The target was the quinol monooxygenase YgiN from Bacteroidales, with the sequence: MIKIAHITVEPSKLEEYKQILKEEIEASLCLEEGVEVLYAVWDKEHTNRFTILEKYKNQDAYDRHFVSPHLQKYFAQTKDMVLHLEIMDAIPLIDGLRMK

The starting binder was an antibody Fv with these heavy-chain and light-chain variable domains: VH: QVQLQESGPGLVKPSETLSLTCTVSGFPVRLHFWHWVRQAPGKGLEWLGVILGGGVTFYNTPFTSRLTISVDTSKNQFSLKLSSVTAADTAVYYCARLYPGVFDHWGQGTLVTVSS VL: EIVLTQSPDFQSVTPKEKVTITCRASQSYRSYAHWYQQKPDQSPKLLIKHTSTLESGIPSRFSGSGSGTDFTLTINSLEAEDAATYYCQQASIFRSTFGQGTKLEIK

Here is the predicted structure of the unmutated complex.
């Protein structure tokens, strides 16, 4: 199960947001076996625009991630920092995504 | 199948609080984004706010001082309270689910009239 | 915050003609636009999702296109039943925005 997140962040909050997002990603990858990929980048020309490639084992893994304390903390902490967040379903070009 | 149904009083006096409940069936309210949208007679759609299943809320700017949205996971419901209503708050109120990025399920709507 | 501006606000149209409704976003978040049809005394009905994907059960005379800040709904051969108000919409998890609506009437 592949998802793509597009996030636009308030520029004055950017450094605080990066730290909060880093902590959420690290917690998710450490605590949730069903969270397989959370690969976050930002645009070099629009540094407040983030893209996250997300991979979950299945729908149950995604549902568990959605109610996790660390993700709920992320939503609460970033409430006033995020201008736009959209999550889209995606289809992988190659099964078995690898970073090398 | 996911279904949403609004319920609550159809008549509210000025200065009082408008209160509505949306009952969700076929899907757990703790999972997703639950919205309130209203439409005044002859006017366009106006987004009011959203609640995540975990209780985090976001309100449209004009409503931040008057609007409260809450969720009751045990009853699989989410609710709206709009305080200090005036005739301008007369509208059909819809509850809706957003995923992914679209309102894929709407309630039937309930007319709330603010009148003395 | 995004503002969605539709054009036109109102149009009187002849059956079988092609109708084009535009939606302009005040800024781009690399987001889709979605289109809804609403008839009097009814809930909005999803027509087009993710800018160009026709919702199941919607006639093929409806189509959507666009990118960035400019989006279009097209009715290729208008039918009398298409008299309604049309809304564009964009959403994030944290908020949703509708255009002001475009009312179509049959001449």
């Amino acid at each position: 199960m592949i998802k793509i997140a597009h996030i636009t962040v308030e520029p004055s909050k950017l450094e605080e947001y990066k730290q909060i997002l880093k902590e959420e990603i690290e917690a998710s990858l450490c605590l949730e076996e069903g969270v397989e990929v959370l690969y976050a980048v930002w645009d070099k020309e629009h540094t407040n625009r983030f893209t996250i490639l997300e991979k979950y084992k299945n729908q149950d893994a995604y549902d568990r991630h959605f109610v996790s304390p660390h993700l709920q903390k992320y939503f609460a902490q970033t409430k006033d920092m995020v201008l736009h967040l959209e999550i889209m379903d995606a289809i992988p070009l190659i099964d078995g995504l690898r970073m090398k | 199948q996911v279904q949403l149904q609004e319920s609550g009083p159809g008549l509210v006096k000025p200065s009082e609080t408008l209160s509505l409940t949306c009952t969700v069936s076929g899907f757990p309210v703790r999972l997703h984004f639950w919205h309130w949208v209203r439409q005044a007679p002859g006017k366009g759609l106006e987004w009011l706010g959203v609640i995540l299943g975990g209780g985090v809320t976001f309100y449209n700017t004009p409503f931040t001082s008057r609007l409260t949205i809450s969720v009751d996971t045990s009853k699989n419901q989410f609710s709206l309270k709009l305080s200090s209503v005036t005739a301008a708050d007369t509208a059909v109120y819809y509850c809706a689910r957003l995923y992914p990025g679209v309102f894929d399920h709407w309630g039937q709507g309930t007319l709330v009239t603010v009148s003395s | 915050e995004i503002v969605l501006t539709q054009s036109p606000d109102f149009q009187s149209v002849t059956p079988k003609e092609k109708v084009t409704i535009t939606c302009r976003a005040s800024q781009s978040y690399r987001s889709y636009a979605h289109w809804y049809q609403q008839k009097p005394d009814q809930s909005p009905k999803l027509l087009i999702k993710h800018t160009s994907t026709l919702e199941s059960g919607i006639p093929s005379r409806f189509s959507g296109s666009g990118s960035g800040t400019d989006f279009t709904l097209t009715i290729n051969s208008l039918e009398a039943e298409d008299a309604a108000t049309y809304y564009c919409q964009q959403a994030s998890i944290f908020r949703s925005t509708f255009g002001q609506g475009t009312k179509l009437e049959i001449k």

The site spanned helices and strands of the target. In the starting design, heavy-chain loops lay mainly against the helical part, at target Asp63, Phe66, Phe75, Ala76 and Lys79. Light-chain loops mainly covered the strands, including target Leu83 to Met88, where CDR-L3 made a backbone-to-backbone hydrogen bond with Leu85. Residues are numbered sequentially along each chain, not by an antibody convention.

All structures and effects came from comparing computed models of the complex, and none was measured. Each variant was made from the parent sequence, meaning the best design up to that point, and was judged against it.

Changing light-chain Ser92 to Asn was predicted to be severely damaging. The CDR-L3 serine had rested against target His84 and Leu85, and the variant could not be placed reliably on the target. There may have been little room for a larger side chain so close to the paired backbones.

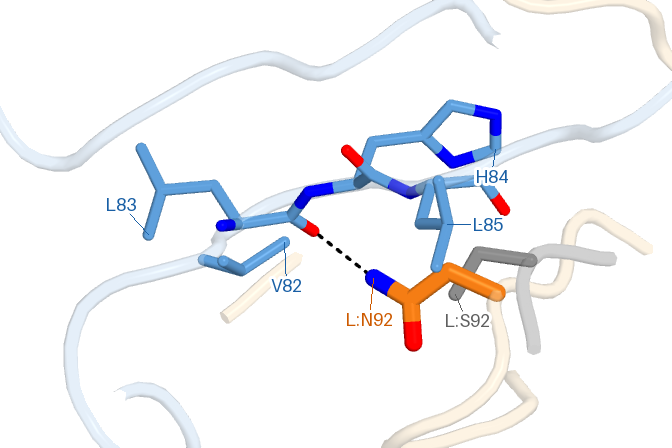
Light-chain Ser92 to Asn, with the old side chain in gray, the new one in orange and target Val82 to Leu85 in blue. Here and below, any dashes link polar atoms that lie close in one sampled model; the description keeps to bonds found in a majority of the models.

A variant combining heavy-chain Gly54 to Ser with light-chain Tyr29 to His was also predicted to be highly damaging. The CDR-H2 glycine had only grazed target Gln72, whereas the CDR-L1 tyrosine had lain across target Thr8, Leu83 and His84. A smaller, more polar ring might have covered that patch less well, but no dependable structure emerged and the two changes could not be separated.

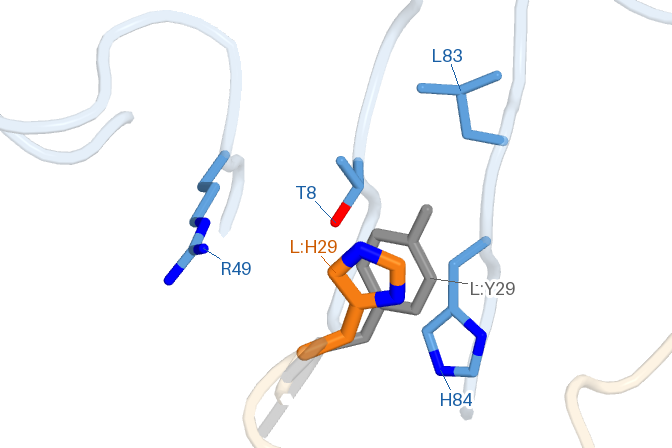
Light-chain Tyr29 to His beside target Thr8, Arg49, Leu83 and His84.

Light-chain Ser92 to Met together with light-chain Ile93 to Arg was predicted to be strongly damaging. Ile93 had supplied the backbone bond to target Leu85 and nestled against Leu85 and Ile87. The variant's position was uncertain, so crowding at 92 and a charge beside these nonpolar target residues were only possible explanations.

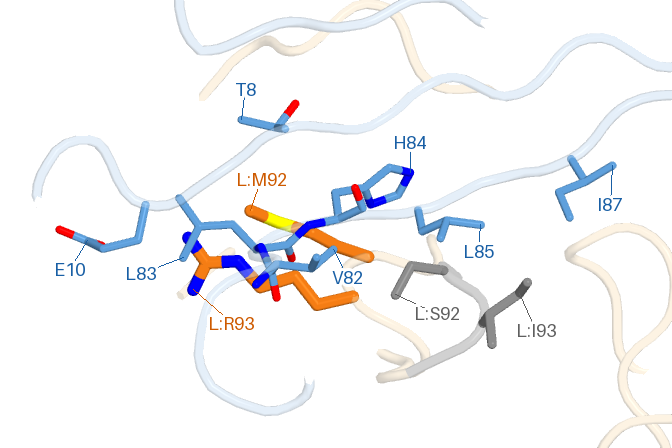
Light-chain Ser92 to Met and Ile93 to Arg, overlaid on the parent structure near target His84, Leu85 and Ile87.

Heavy-chain Leu31 to Val, paired with heavy-chain Pro100 to Asn, was predicted to be advantageous. In CDR-H1, valine kept the contact that leucine had made with target Asp63. In CDR-H3, proline had only brushed target Ile87 and Asp89, while asparagine formed a hydrogen bond to Asp89. That bond was a plausible source of the gain, although neither change was tested alone. This variant became the parent sequence.

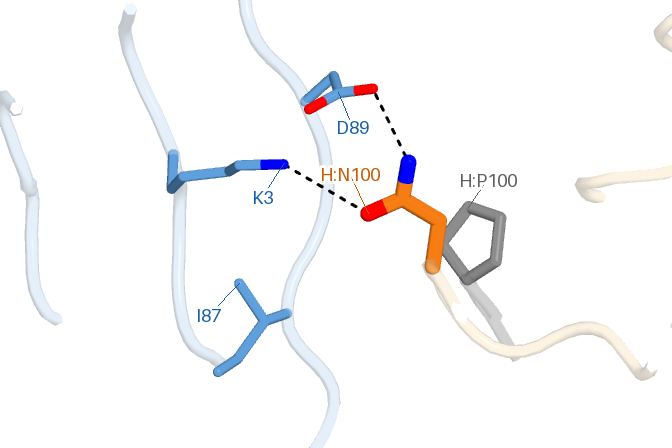
Heavy-chain Pro100 to Asn near target Lys3, Ile87 and Asp89.

The combination of heavy-chain Arg30 to Phe and heavy-chain Gly54 to Ser was predicted to be damaging. Both turned marginal contacts into closer ones, phenylalanine with target Val67 and serine with target Gln72. These contacts did not explain the loss, and neither change was kept.

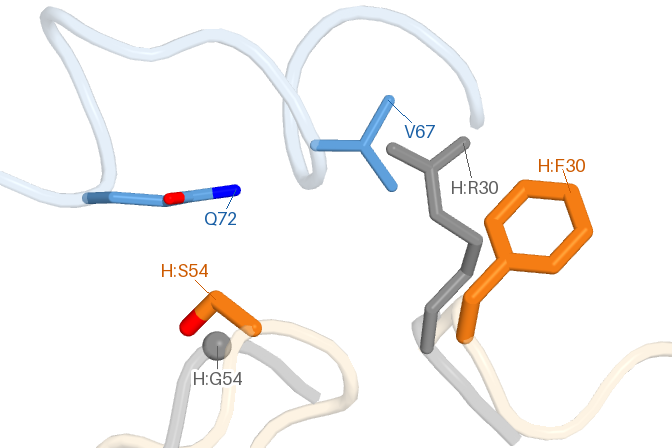
Heavy-chain Arg30 to Phe and Gly54 to Ser with target Val67 and Gln72.

Changing light-chain Arg30 to Asn was predicted to be tolerated, with no clear effect. The CDR-L1 arginine had touched target His6 and Arg49 and made hydrogen bonds to Thr51 and the backbones of Ile7 and Phe50. Asparagine scarcely reached Arg49. Relief of repulsion between the two arginines may have offset the lost bonds, as may new contacts of heavy-chain Tyr99 with target Lys3 and light-chain Ile93 with target Phe75. The parent sequence kept arginine.

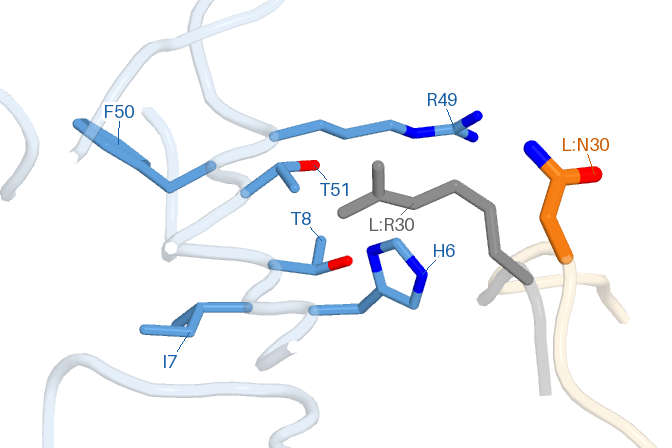
Light-chain Arg30 to Asn among target His6, Ile7, Arg49, Phe50 and Thr51.

Heavy-chain Phe27 to Ile was predicted to be neutral and was not retained. This CDR-H1 phenylalanine had made only glancing contact with target Asp63, and isoleucine made no consistent contact, suggesting a position at the margin of the interface.

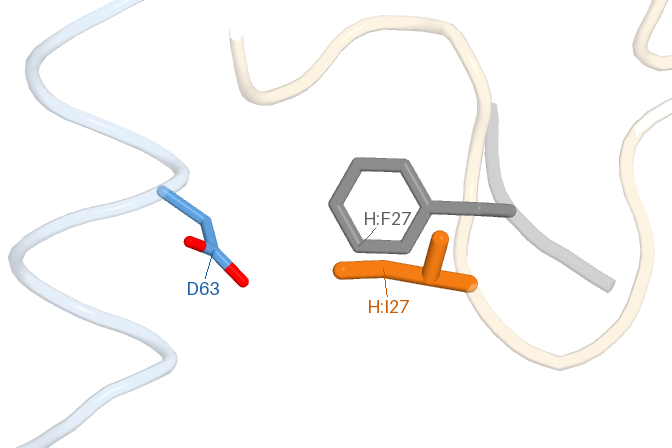
Heavy-chain Phe27 to Ile near target Asp63.

For heavy-chain Asn100 to Leu, the predicted effect was severely damaging. Asparagine had bonded to target Asp89, and no reliable arrangement was found with leucine. Its nonpolar side chain could not donate a hydrogen bond and was probably a poor neighbor for the carboxylate.

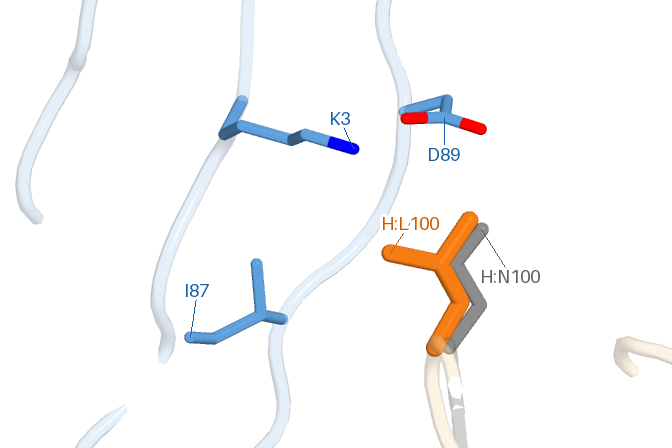
Heavy-chain Asn100 to Leu with target Lys3, Ile87 and Asp89.

Introducing heavy-chain Val31 to Tyr alongside light-chain Ser92 to Leu was predicted to be highly damaging. Valine had met target Asp63, and serine had met target His84 and Leu85. Both replacements added bulk, and the complex could no longer be modelled with confidence. The result fitted a size limit at light-chain 92, though the tyrosine may also have contributed.

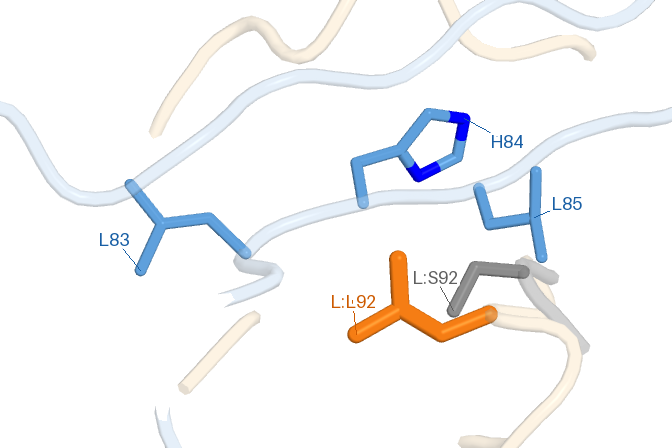
Light-chain Ser92 to Leu beside target Leu83, His84 and Leu85.

Changing heavy-chain Phe58 to Lys was predicted to be strongly advantageous. The CDR-H2 phenylalanine had simply leaned on target Lys79. Lysine made a hydrogen bond to that residue's backbone and a salt bridge with target Asp80, so a flexible, positive side chain appeared to suit this polar spot better than a ring. Elsewhere, heavy-chain Val31 gained contact with target Phe66, the bond from heavy-chain Asn100 moved to the backbone of target Asp89, and light-chain Ser92 and Phe94 lost their packing against target Leu85. Lys58 entered the parent sequence.

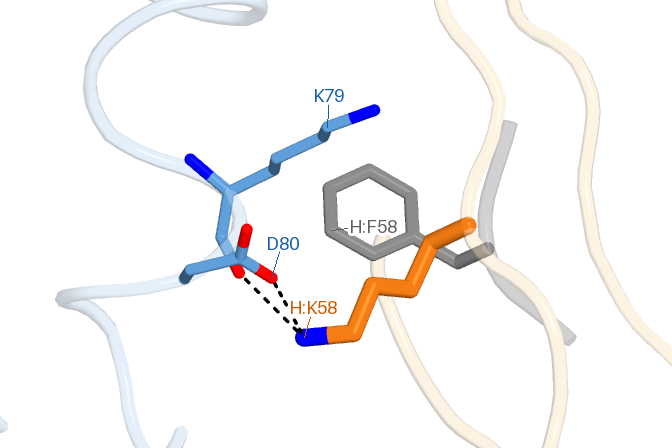
Heavy-chain Phe58 to Lys with target Lys79 and Asp80.

Light-chain Tyr29 to Val was predicted to be damaging. Tyrosine had spanned target Thr8, Leu83 and His84, but valine, apparently too short, made no lasting contact. Neighboring light-chain Arg30 also lost its hold on target His6, Phe50 and Thr51. New contacts from light-chain Tyr32 and His50 around target Glu86 evidently did not compensate.

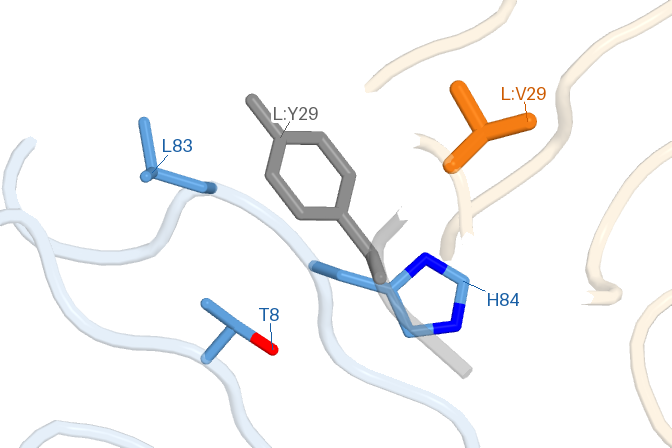
Light-chain Tyr29 to Val near target Thr8, Leu83 and His84.

Together, heavy-chain Val31 to Leu and light-chain Ile93 to Val were predicted to be advantageous. The restored leucine touched target Asp63 and Phe66, as valine had. Light-chain Val93 kept the backbone bond and packing with target Leu85 but gave up isoleucine's contact with target Phe75. The contacts offered no clear reason for the gain, which could not be assigned to either change. Both were carried forward.

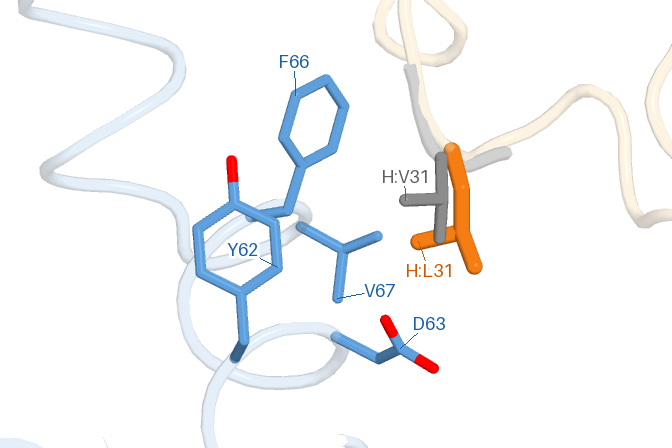
Heavy-chain Val31 to Leu among target Tyr62, Asp63, Phe66 and Val67.

Light-chain Ser31 to Gly with light-chain Tyr32 to Gly was predicted to be tolerated, without a gain. The CDR-L1 serine had made hydrogen bonds to target His84 and Glu86, and the tyrosine had rested on target Met88. The glycines kept almost none of this, while light-chain Phe94 regained contact with target Leu85. Both side chains therefore seemed dispensable, but they stayed in the parent sequence.

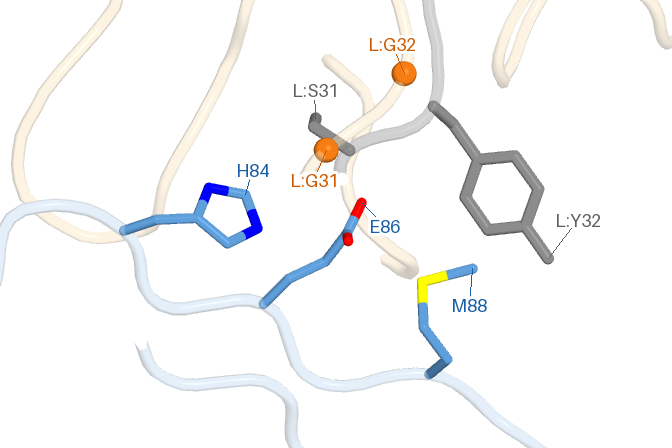
Light-chain Ser31 to Gly and Tyr32 to Gly with target His84, Glu86 and Met88.

When light-chain Val93 was changed to Glu, the effect was predicted to be damaging. Glutamate preserved the interactions with target Leu85, reached Glu86 and Ile87, and added a hydrogen bond to the Ile87 backbone. The cost of placing a negative charge among nonpolar residues and near another glutamate may have outweighed these additions. Light-chain Ser31 and Phe94 also lost packing against target His84 and Val82, respectively.

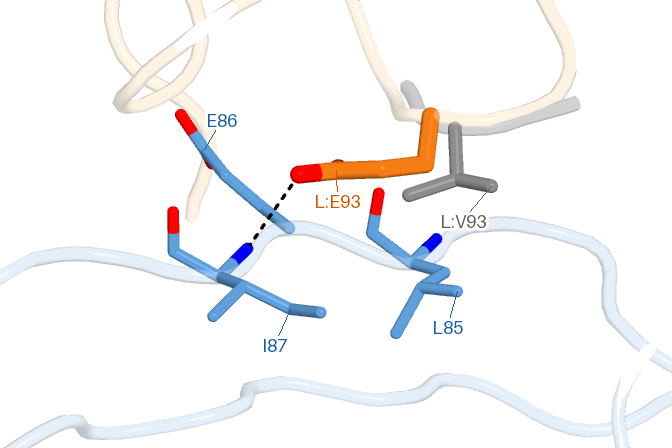
Light-chain Val93 to Glu beside target Leu85, Glu86 and Ile87.

Light-chain Arg30 to Lys was predicted to be neutral and was not adopted. Lysine lost arginine's hydrogen bonds yet still held a positive charge near target Arg49. Meanwhile, the light-chain Ser28 backbone bonded to Arg49, and heavy-chain Phe33 reached target Ile87. As with asparagine, the result suggested that arginine's network gave little net benefit.

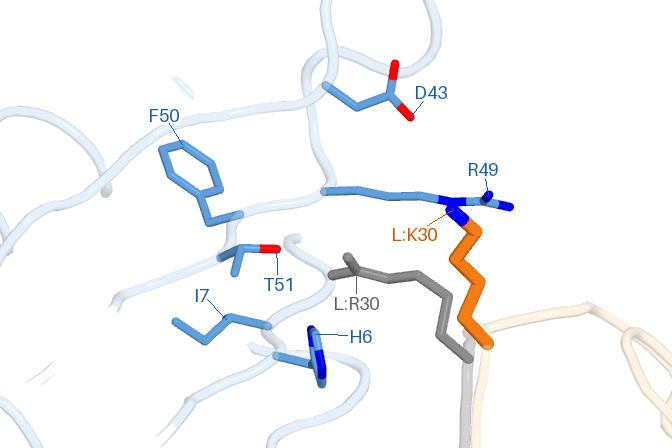
Light-chain Arg30 to Lys among target His6, Asp43, Arg49, Phe50 and Thr51.

A variant carrying heavy-chain Gly54 to Pro and light-chain Ser31 to Asn was predicted to be tolerated, about level with the parent sequence, which it did not replace. Proline met target Phe66, Val67 and Gln72, where glycine had hardly made contact. Asparagine retained serine's bond to target His84 but not the one to Glu86. Glycine thus appeared inessential at heavy-chain 54, despite the losses in both variants that had serine there.

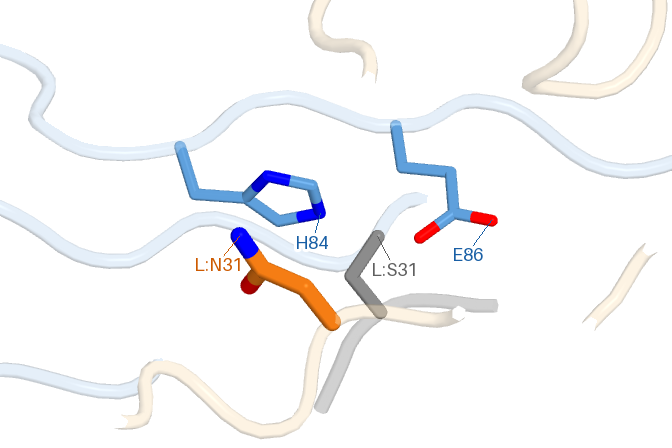
Light-chain Ser31 to Asn near target His84 and Glu86.

Pairing light-chain Arg30 to Thr with light-chain Ser92 to Gly was likewise predicted to be neutral. Threonine traded arginine's contacts for packing against target His84 and a hydrogen bond to Glu86. Glycine lost serine's close contact with His84 and its bond to the target Leu85 backbone, suggesting that small size mattered more at 92 than the hydroxyl did. Neither change was carried forward.

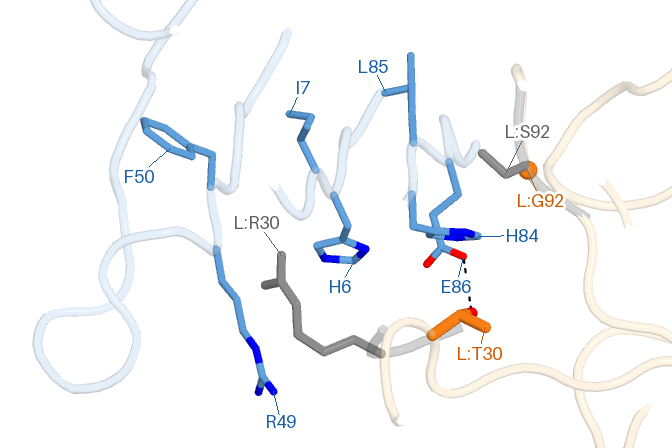
Light-chain Arg30 to Thr and Ser92 to Gly with target Arg49, His84, Leu85 and Glu86.

Heavy-chain Lys58 to Asp combined with light-chain His50 to Val was predicted to be severely damaging. Lysine had engaged target Asp80 and the Lys79 backbone, and the CDR-L2 histidine had touched target Met88. No trustworthy structure resulted. Repulsion between the new aspartate and Asp80 was a likely cause, although a contribution from the light-chain change could not be excluded.

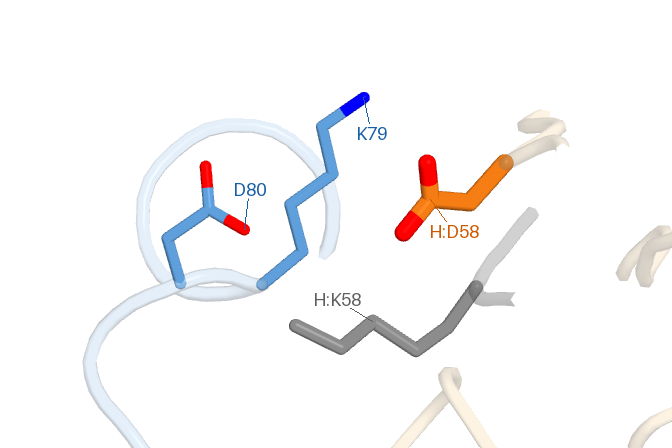
Heavy-chain Lys58 to Asp beside target Lys79 and Asp80.

The best design overall differed from the start by heavy-chain Pro100 to Asn, heavy-chain Phe58 to Lys and light-chain Ile93 to Val, with heavy-chain 31 back at leucine. Its interface was modelled with confidence and was predicted to be far better than the starting one. Its sequence was: VH: QVQLQESGPGLVKPSETLSLTCTVSGFPVRLHFWHWVRQAPGKGLEWLGVILGGGVTKYNTPFTSRLTISVDTSKNQFSLKLSSVTAADTAVYYCARLYNGVFDHWGQGTLVTVSS VL: EIVLTQSPDFQSVTPKEKVTITCRASQSYRSYAHWYQQKPDQSPKLLIKHTSTLESGIPSRFSGSGSGTDFTLTINSLEAEDAATYYCQQASVFRSTFGQGTKLEIK

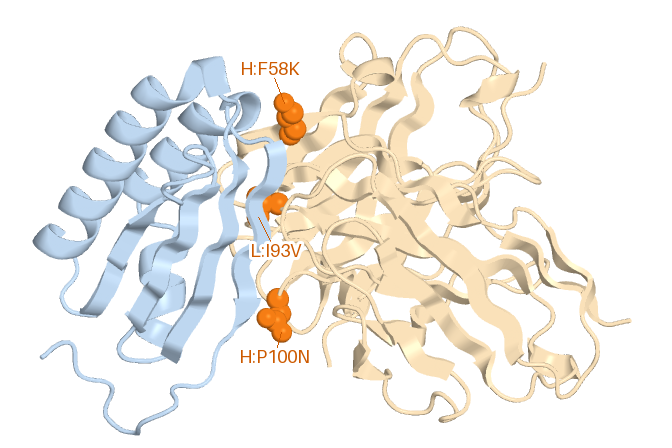
The final complex, with the target in pale blue, the binder in pale orange and side chains that differ from the start as orange spheres.

Overall, the predictions favored polar partners for two target aspartates. The clearest gain came from lysine at heavy-chain 58, facing Asp80, and asparagine was much preferred to leucine at heavy-chain 100, facing Asp89. Along target His84 and Leu85, they favored serine or glycine at light-chain 92 and a compact nonpolar residue such as valine at light-chain 93, with its backbone bond intact. Tyrosine was preferred at light-chain 29, over target Thr8, Leu83 and His84. Heavy-chain Phe33, Leu52 and Val56 and light-chain Phe94 formed a nonpolar cluster around target Phe75, although these positions were never varied.

The predictions argued against larger side chains at light-chain 92, charge at light-chain 93, a shorter residue at light-chain 29 and probably an acid at heavy-chain 58. Light-chain 30 to 32 accepted substitutions despite their many contacts, so matching size and charge at the sensitive positions appeared to matter more than adding contacts.